Fitting a Helical Minibinder to an Acidic Face of eIF5A-1

A surface rich in carboxylates poses a chemical problem. Its charged groups are well solvated, so a protein that covers them must replace the lost water with polar partners while also finding nonpolar surface to pack against. The site considered here, on eukaryotic translation initiation factor 5A-1 from Anthozoa, scatters aspartates and glutamates across strands, loops and a short stretch of helix, with a few hydrophobic side chains among them. Every statement about binding below rests on computed structures and outcomes, with no experimental measurement behind it.

The target sequence: MVGLDIFTGRKYEDICPSTHNMNVPNVSRKDFQLVNIEEGFTHLMDDGGDVREDMKVPEGDLGKEIQTKFDNGDEFMCTVLKAVGEEQIIAVKSSAKKD

The starting binder, 87 residues long: PSEEAIRVIEEDVEKVERAVEKYSNLDDFRAFLFRNWMEFMEKIRKFSAKDRAALQKIIAKEYIKGRRIVKARERERRKAGGNNHHN

The two are predicted to dock like this:
Amino acid sequence: MVGLDIFTGRKYEDICPSTHNMNVPNVSRKDFQLVNIEEGFTHLMDDGGDVREDMKVPEGDLGKEIQTKFDNGDEFMCTVLKAVGEEQIIAVKSSAKKD
Amino acid sequence: PSEEAIRVIEEDVEKVERAVEKYSNLDDFRAFLFRNWMEFMEKIRKFSAKDRAALQKIIAKEYIKGRRIVKARERERRKAGGNNHHN
């Protein structure tokens, strides 16, 4: 169990969240299918079929967009940015053609 | 939801339940879930936005329930089969 594999959800305080002036931190982006929203938490599925339940719907306009798309039954993905032991949803992407 | 939408979700819920019984490890079940999601979203595309959202909530809950069952079974299998832990 490695603290850098944030999708498995195992991390400890060995990743420092308060550092500034960081030189070239490990940063990754990953897209997840949005499959549900329950009690303010998104349920996200990766391309391997694992479903995570630990990402809150973001505050503000992005969170409103996510909720609206889900309520409309849209098929879409959320982009999750992982940096310095933190994860957050930073964007949505359409995963289906809309005509 | 429409009667067709009900039939689709009932079939897909059963499909997930059978997969829970079929797959003995979490990785195989997860691969099933990804395929099932892609097929499911295609099948429901023809339904209204309201019906699609309702059906998504139902199947997502089945996925999470199934994942929990398979994960617990895999964990117990490891304990039973892996108690000769190589140090």

The binder presents its second and third helices. From helix 2, Trp37 lies against target Gln33, Val35 and Met45, while Arg30 and Arg45 form salt bridges with target Asp50 and Glu75. Helix 3 runs from target Asn72, past Phe70 and Val35, to Asp50 and Glu53. Each mutant is built on the best design so far, called the template, and compared with it. All changes are in the binder.

The first mutant combines glutamine 56 to glutamate with alanine 60 to leucine, and modeling suggests that the pair greatly loosens binding. In the template, both sit on helix 3: Gln56 grazes target Leu34, Val35 and Phe70 and lies near Asp74, while Ala60 rests on target Val35 and Asn36. The mutant has no reliable docked arrangement. Added negative charge and added bulk are both plausible causes.

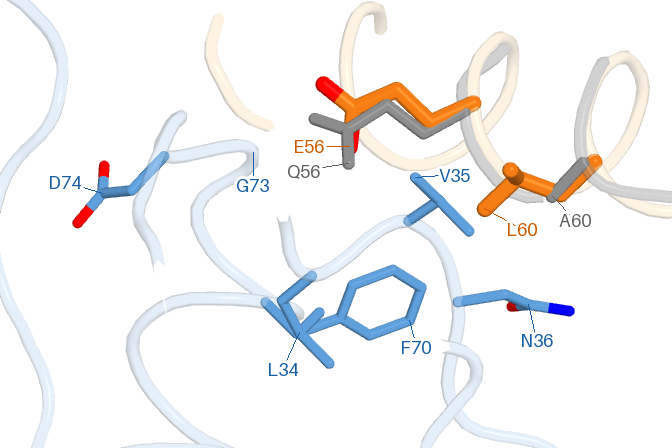
Glutamine 56 to glutamate and alanine 60 to leucine, overlaid on the template pose near target Val35, Asn36 and Phe70, with old side chains gray, new ones orange and target residues blue. These views use one predicted model apiece and draw its polar contacts as dashes; some don't hold up in repeat predictions, and the text doesn't count them.

Calculations indicate that leucine 33 to lysine strongly disfavors complex formation. Leu33, on helix 2, only brushes target Met45 and Gly49, yet without it the binder cannot be placed with confidence. Positive charge evidently does not suit every position facing an acidic target, and this one may need a nonpolar neighbor for the methionine.

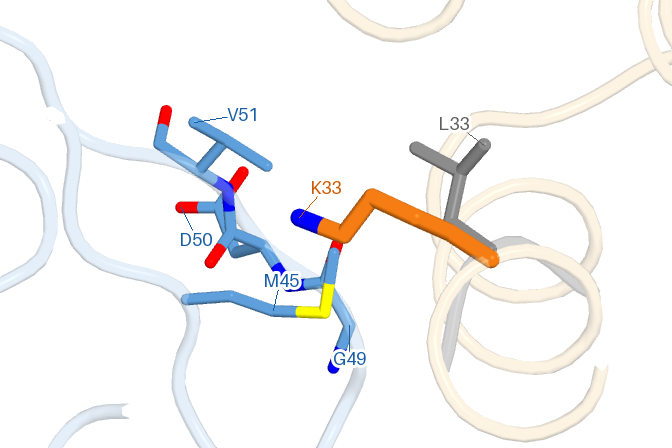
Leucine 33 to lysine, overlaid on the template pose beside target Met45, Gly49 and Val51.

The alanine 53 to aspartate mutant is expected to bind far less avidly than the template. Ala53, on helix 3, packs against target Asp71. No dependable complex emerges, but repulsion between two adjacent carboxylates is a reasonable inference.

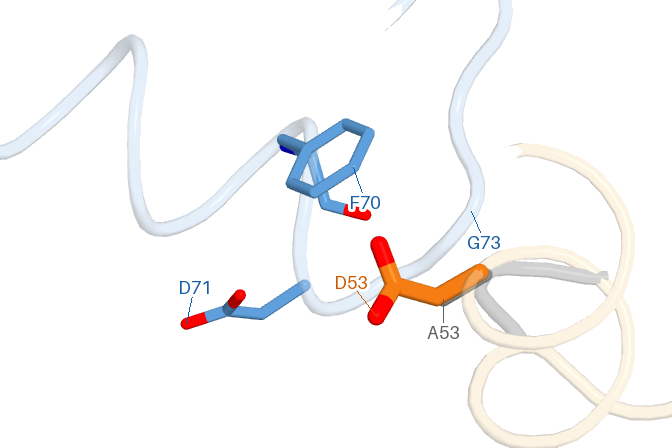
Alanine 53 to aspartate, overlaid on the template pose beside target Phe70 and Asp71.

What methionine 41 to arginine and arginine 67 to tyrosine together produce is weaker predicted binding. On helix 2, Arg41 keeps the methionine's contact with target Glu75 and adds hydrogen bonds to the backbone of target Gly73 and Asp74. On helix 3, Tyr67 hydrogen bonds to target Asp50, but gives up the arginine's salt bridges to Asp50 and Glu53 and its bond to the Val51 backbone. Binder Lys57 and Ile64 also lose contacts. The lost charge pairs may outweigh the new bonds, though neither change is isolated.

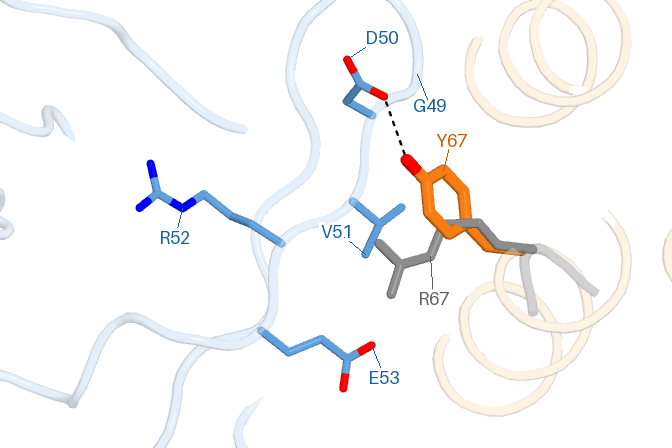
Arginine 67 to tyrosine beside target Asp50, Val51 and Glu53.

With phenylalanine 34 to isoleucine and alanine 53 to phenylalanine, modeled engagement with the target fades sharply. The template's Phe34 extends from helix 2 over target Met45, Asp46 and Asp47. The mutant removes that ring and introduces another where only a methyl group met target Asp71. Its placement is too uncertain to distinguish lost packing from crowding.

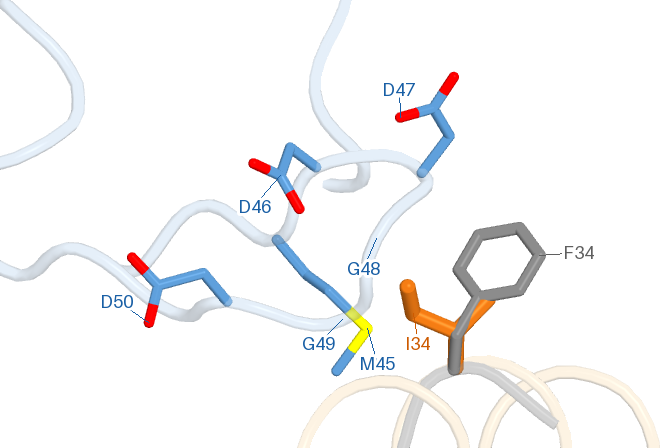
Phenylalanine 34 to isoleucine, overlaid on the template pose near target Met45, Asp46 and Asp47.

The model suggests that glutamine 56 to glutamate, now paired with lysine 61 to phenylalanine, loosens binding greatly. Lys61, on helix 3, lies just within reach of target Asn36 and Glu38. Both changes make the binder more negative, which could explain why no convincing complex forms on this acidic surface.

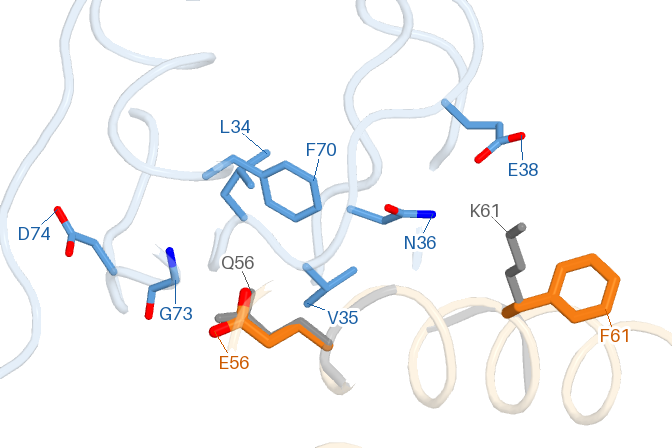
Glutamine 56 to glutamate and lysine 61 to phenylalanine, overlaid on the template pose near target Val35, Asn36, Glu38 and Asp74.

Arginine 45 to phenylalanine with alanine 60 to leucine is calculated to disfavor the complex strongly. Phenylalanine cannot replace the salt bridge to target Glu75, and leucine needs more room against target Val35 and Asn36 than alanine does. Either could account for the lack of a trustworthy pose.

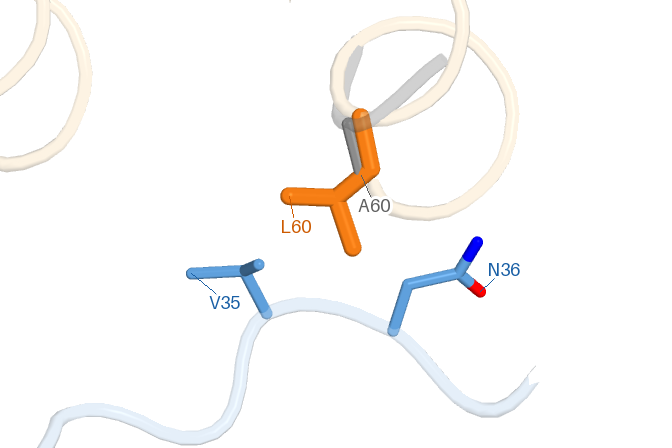
Alanine 60 to leucine, overlaid on the template pose against target Val35 and Asn36.

The mutant carrying tryptophan 37 to isoleucine and lysine 61 to histidine is predicted to bind much less avidly. The indole of Trp37 covers target Val35 and Met45 and hydrogen bonds to Gln33, whereas isoleucine offers less surface and no side-chain donor. Histidine also removes most of the charge near target Glu38. Docking is inconclusive, and the two effects cannot be separated.

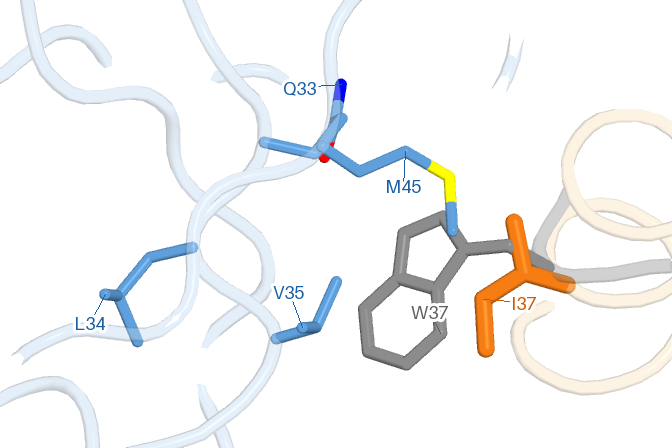
Tryptophan 37 to isoleucine, overlaid on the template pose near target Gln33, Val35 and Met45.

Leucine 33 to alanine together with alanine 60 to glutamate yields far weaker predicted binding. One change withdraws nonpolar surface from beside target Met45, and the other brings a longer, charged side chain up to target Val35 and Asn36. The binder finds no well-defined position, so both remain suspects.

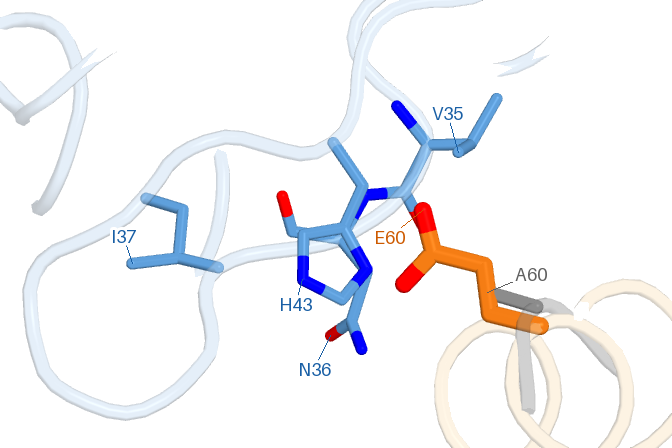
Alanine 60 to glutamate, overlaid on the template pose near target Val35, Asn36 and His43.

After alanine 49 to threonine, computed engagement with the target declines. This helix 3 position packs on target Asn72 before and after. Farther along, however, binder Lys57 loses its hydrogen bond to the backbone of target Ile37, and binder Tyr63 leaves target Met45. The larger side chain may shift how the whole helix sits.

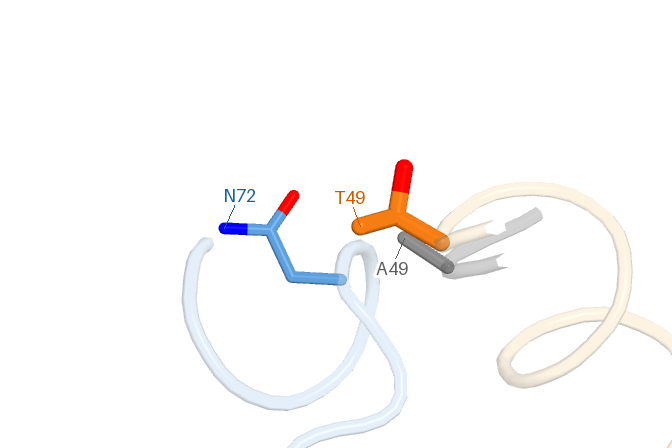
Alanine 49 to threonine beside target Asn72.

The modeled complex suggests that arginine 30 to lysine with phenylalanine 34 to arginine tightens binding greatly. Lys30 preserves the packing on target Gly49 and the salt bridge to Asp50. Arg34 touches only Asp47 of the three target residues that phenylalanine covered, but brings positive charge to an acidic loop. Elsewhere, binder Lys57 gains a salt bridge to target Glu38, while binder Arg67 loses its contacts with target Val51 and Glu53. Better charge complementarity is a plausible explanation, although neither change can take sole credit. This mutant becomes the template.

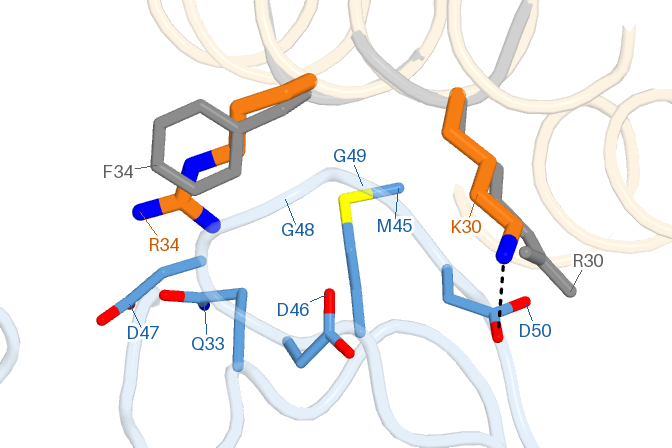
Arginine 30 to lysine and phenylalanine 34 to arginine along the target stretch from Met45 to Asp50.

Calculations indicate that reverting lysine 30 to arginine, alongside alanine 49 to serine, strongly disfavors complex formation. Position 30 keeps the same partners, and Ser49 even adds a hydrogen bond to the backbone of target Asn72. Binder Lys57 loses its salt bridge to target Glu38, but the contacts do not readily explain so large a decline.

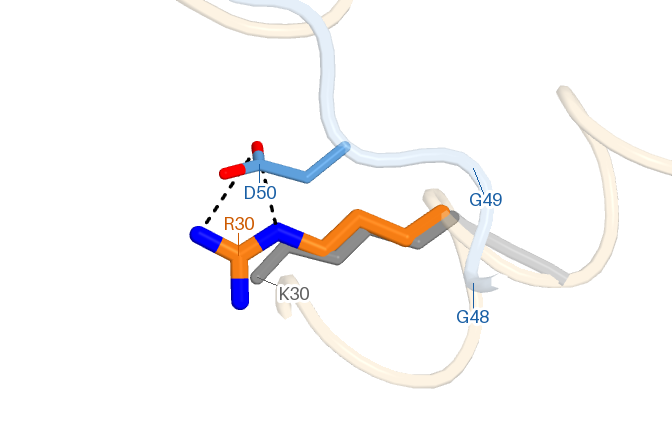
Lysine 30 to arginine beside target Gly49 and Asp50.

The leucine 33 to isoleucine mutant is expected to bind less avidly than the template. Isoleucine still skims target Met45 and Gly49 but no longer reaches Val51, and binder Tyr63 loses its packing on target Met45. Since the two side chains are isomers, shape appears to matter here as well as hydrophobicity.

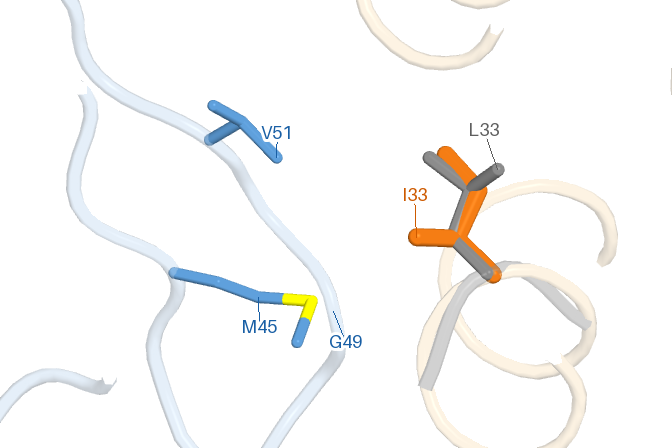
Leucine 33 to isoleucine near target Met45, Gly49 and Val51.

What arginine 67 to aspartate produces is weaker binding in the model. The salt bridge to target Asp50 gives way to two negative charges in close proximity, and new packing on target Val51 apparently cannot compensate. Together with the earlier tyrosine mutant, this suggests that position 67 is best kept positive.

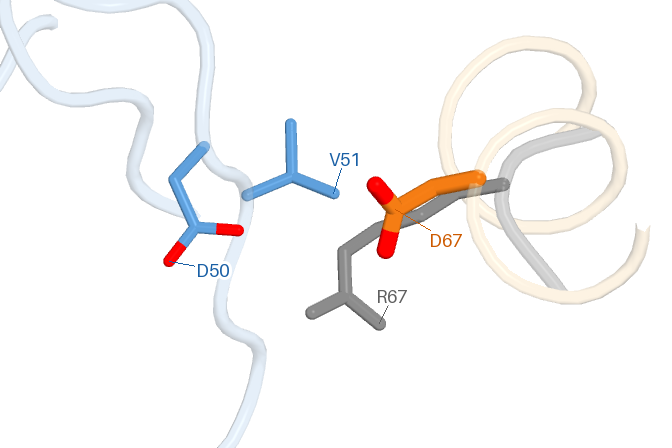
Arginine 67 to aspartate beside target Asp50 and Val51.

With arginine 34 to glutamine, predicted engagement diminishes. Both side chains pack on target Asp47, so the contacts alone show no cause. Glutamine is neutral, however, and the arginine may contribute a general attraction to the acidic loop without forming a distinct salt bridge.

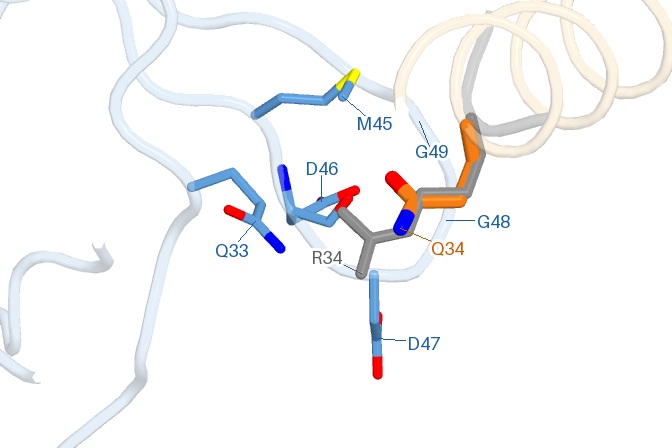
Arginine 34 to glutamine near target Asp46 and Asp47.

Modeling suggests that arginine 52 to leucine greatly loosens binding. From helix 3, Arg52 donates hydrogen bonds to the backbone of target Asn72 and Gly73. The leucine side chain can donate none, and the mutant has no credible pose, so these bonds probably help anchor this end of the interface.

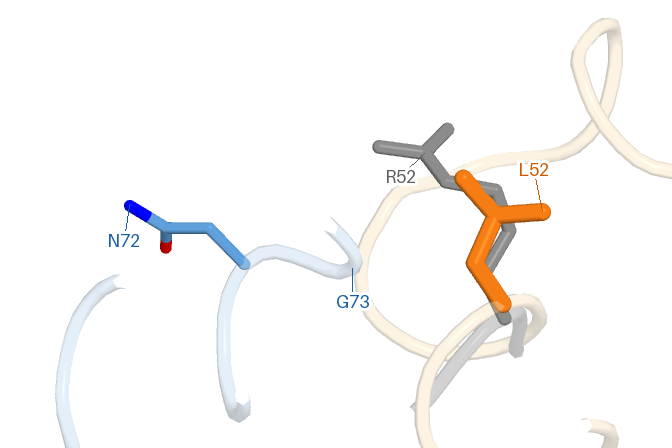
Arginine 52 to leucine, overlaid on the template pose beside target Asn72 and Gly73.

Lysine 57 to histidine is calculated to be roughly neutral toward complex formation. Histidine keeps the hydrogen bond to target Asn36 and packs on Glu38, but gives up the Glu38 salt bridge, the bond to the Ile37 backbone and the contact with Phe70. Meanwhile, binder Ala53 moves from target Asp71 to Phe70. The salt bridge thus seems dispensable in this setting. With no clear gain, the template keeps lysine.

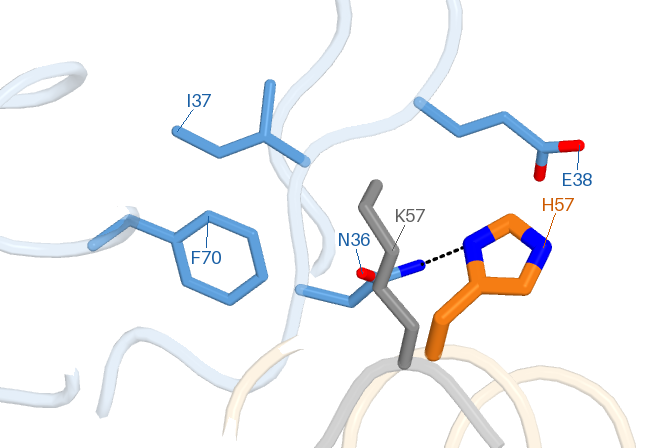
Lysine 57 to histidine among target Asn36, Ile37, Glu38 and Phe70.

The alanine 53 to valine mutant is predicted to bind more avidly than the template. Valine retains the contact with target Asp71 and also reaches Phe70, although binder Gln56 and Ala60 lose packing on target Phe70 and Val35, respectively. A modest nonpolar extension seems to meet the ring without the charge of aspartate or the bulk of phenylalanine. The change is kept.

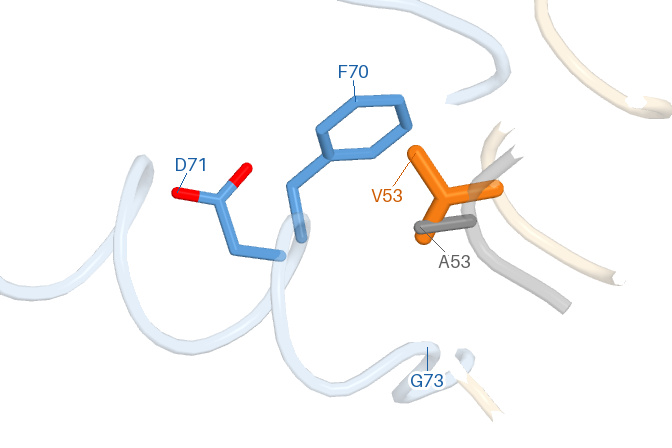
Alanine 53 to valine beside target Phe70 and Asp71.

The best design overall therefore carries arginine 30 to lysine, phenylalanine 34 to arginine and alanine 53 to valine. Its interface is modeled with confidence, and its predicted binding is far better than that of the starting binder.

Its sequence: PSEEAIRVIEEDVEKVERAVEKYSNLDDFKAFLRRNWMEFMEKIRKFSAKDRVALQKIIAKEYIKGRRIVKARERERRKAGGNNHHN

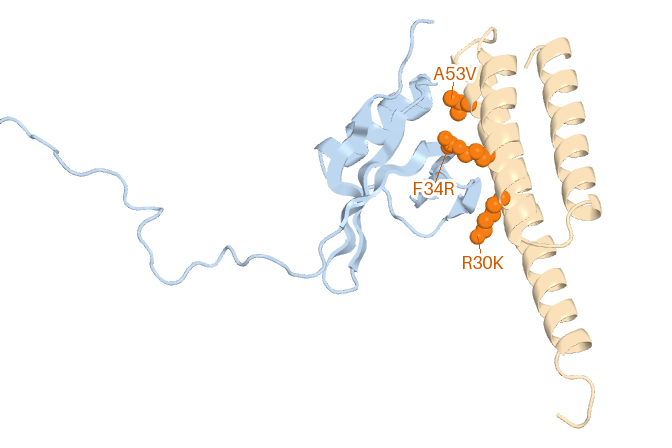
The final complex, with the target pale blue, the binder pale orange and the side chains that differ from the start shown as orange spheres.

For this target, the predictions favor positive side chains facing the carboxylates. Binder Lys30 and Arg67 pair with target Asp50, Arg34 lies against Asp47, Arg45 pairs with Glu75, Arg68 with Glu53, and Lys57 and Lys61 with Glu38, although histidine serves about equally well at 57. Binder Arg52 supplies a hydrogen bond donor for the backbone of target Asn72. Between these polar contacts, the models favor closely fitted nonpolar groups: binder Trp37 over target Val35 and Met45, Leu33 and Tyr63 beside Met45, and Val53 against Phe70. Alanine remains the preferred residue at binder positions 49 and 60.

The changes to avoid, on these predictions, are acids at binder positions 53 and 67, lysine or isoleucine at 33, glutamine at 34, threonine at 49 and leucine at 52. Glutamate at 56, larger residues at 60, phenylalanine at 53 and replacements for Trp37, Arg45 or Lys61 also look unfavorable, but less certainly, because each appears only alongside another change.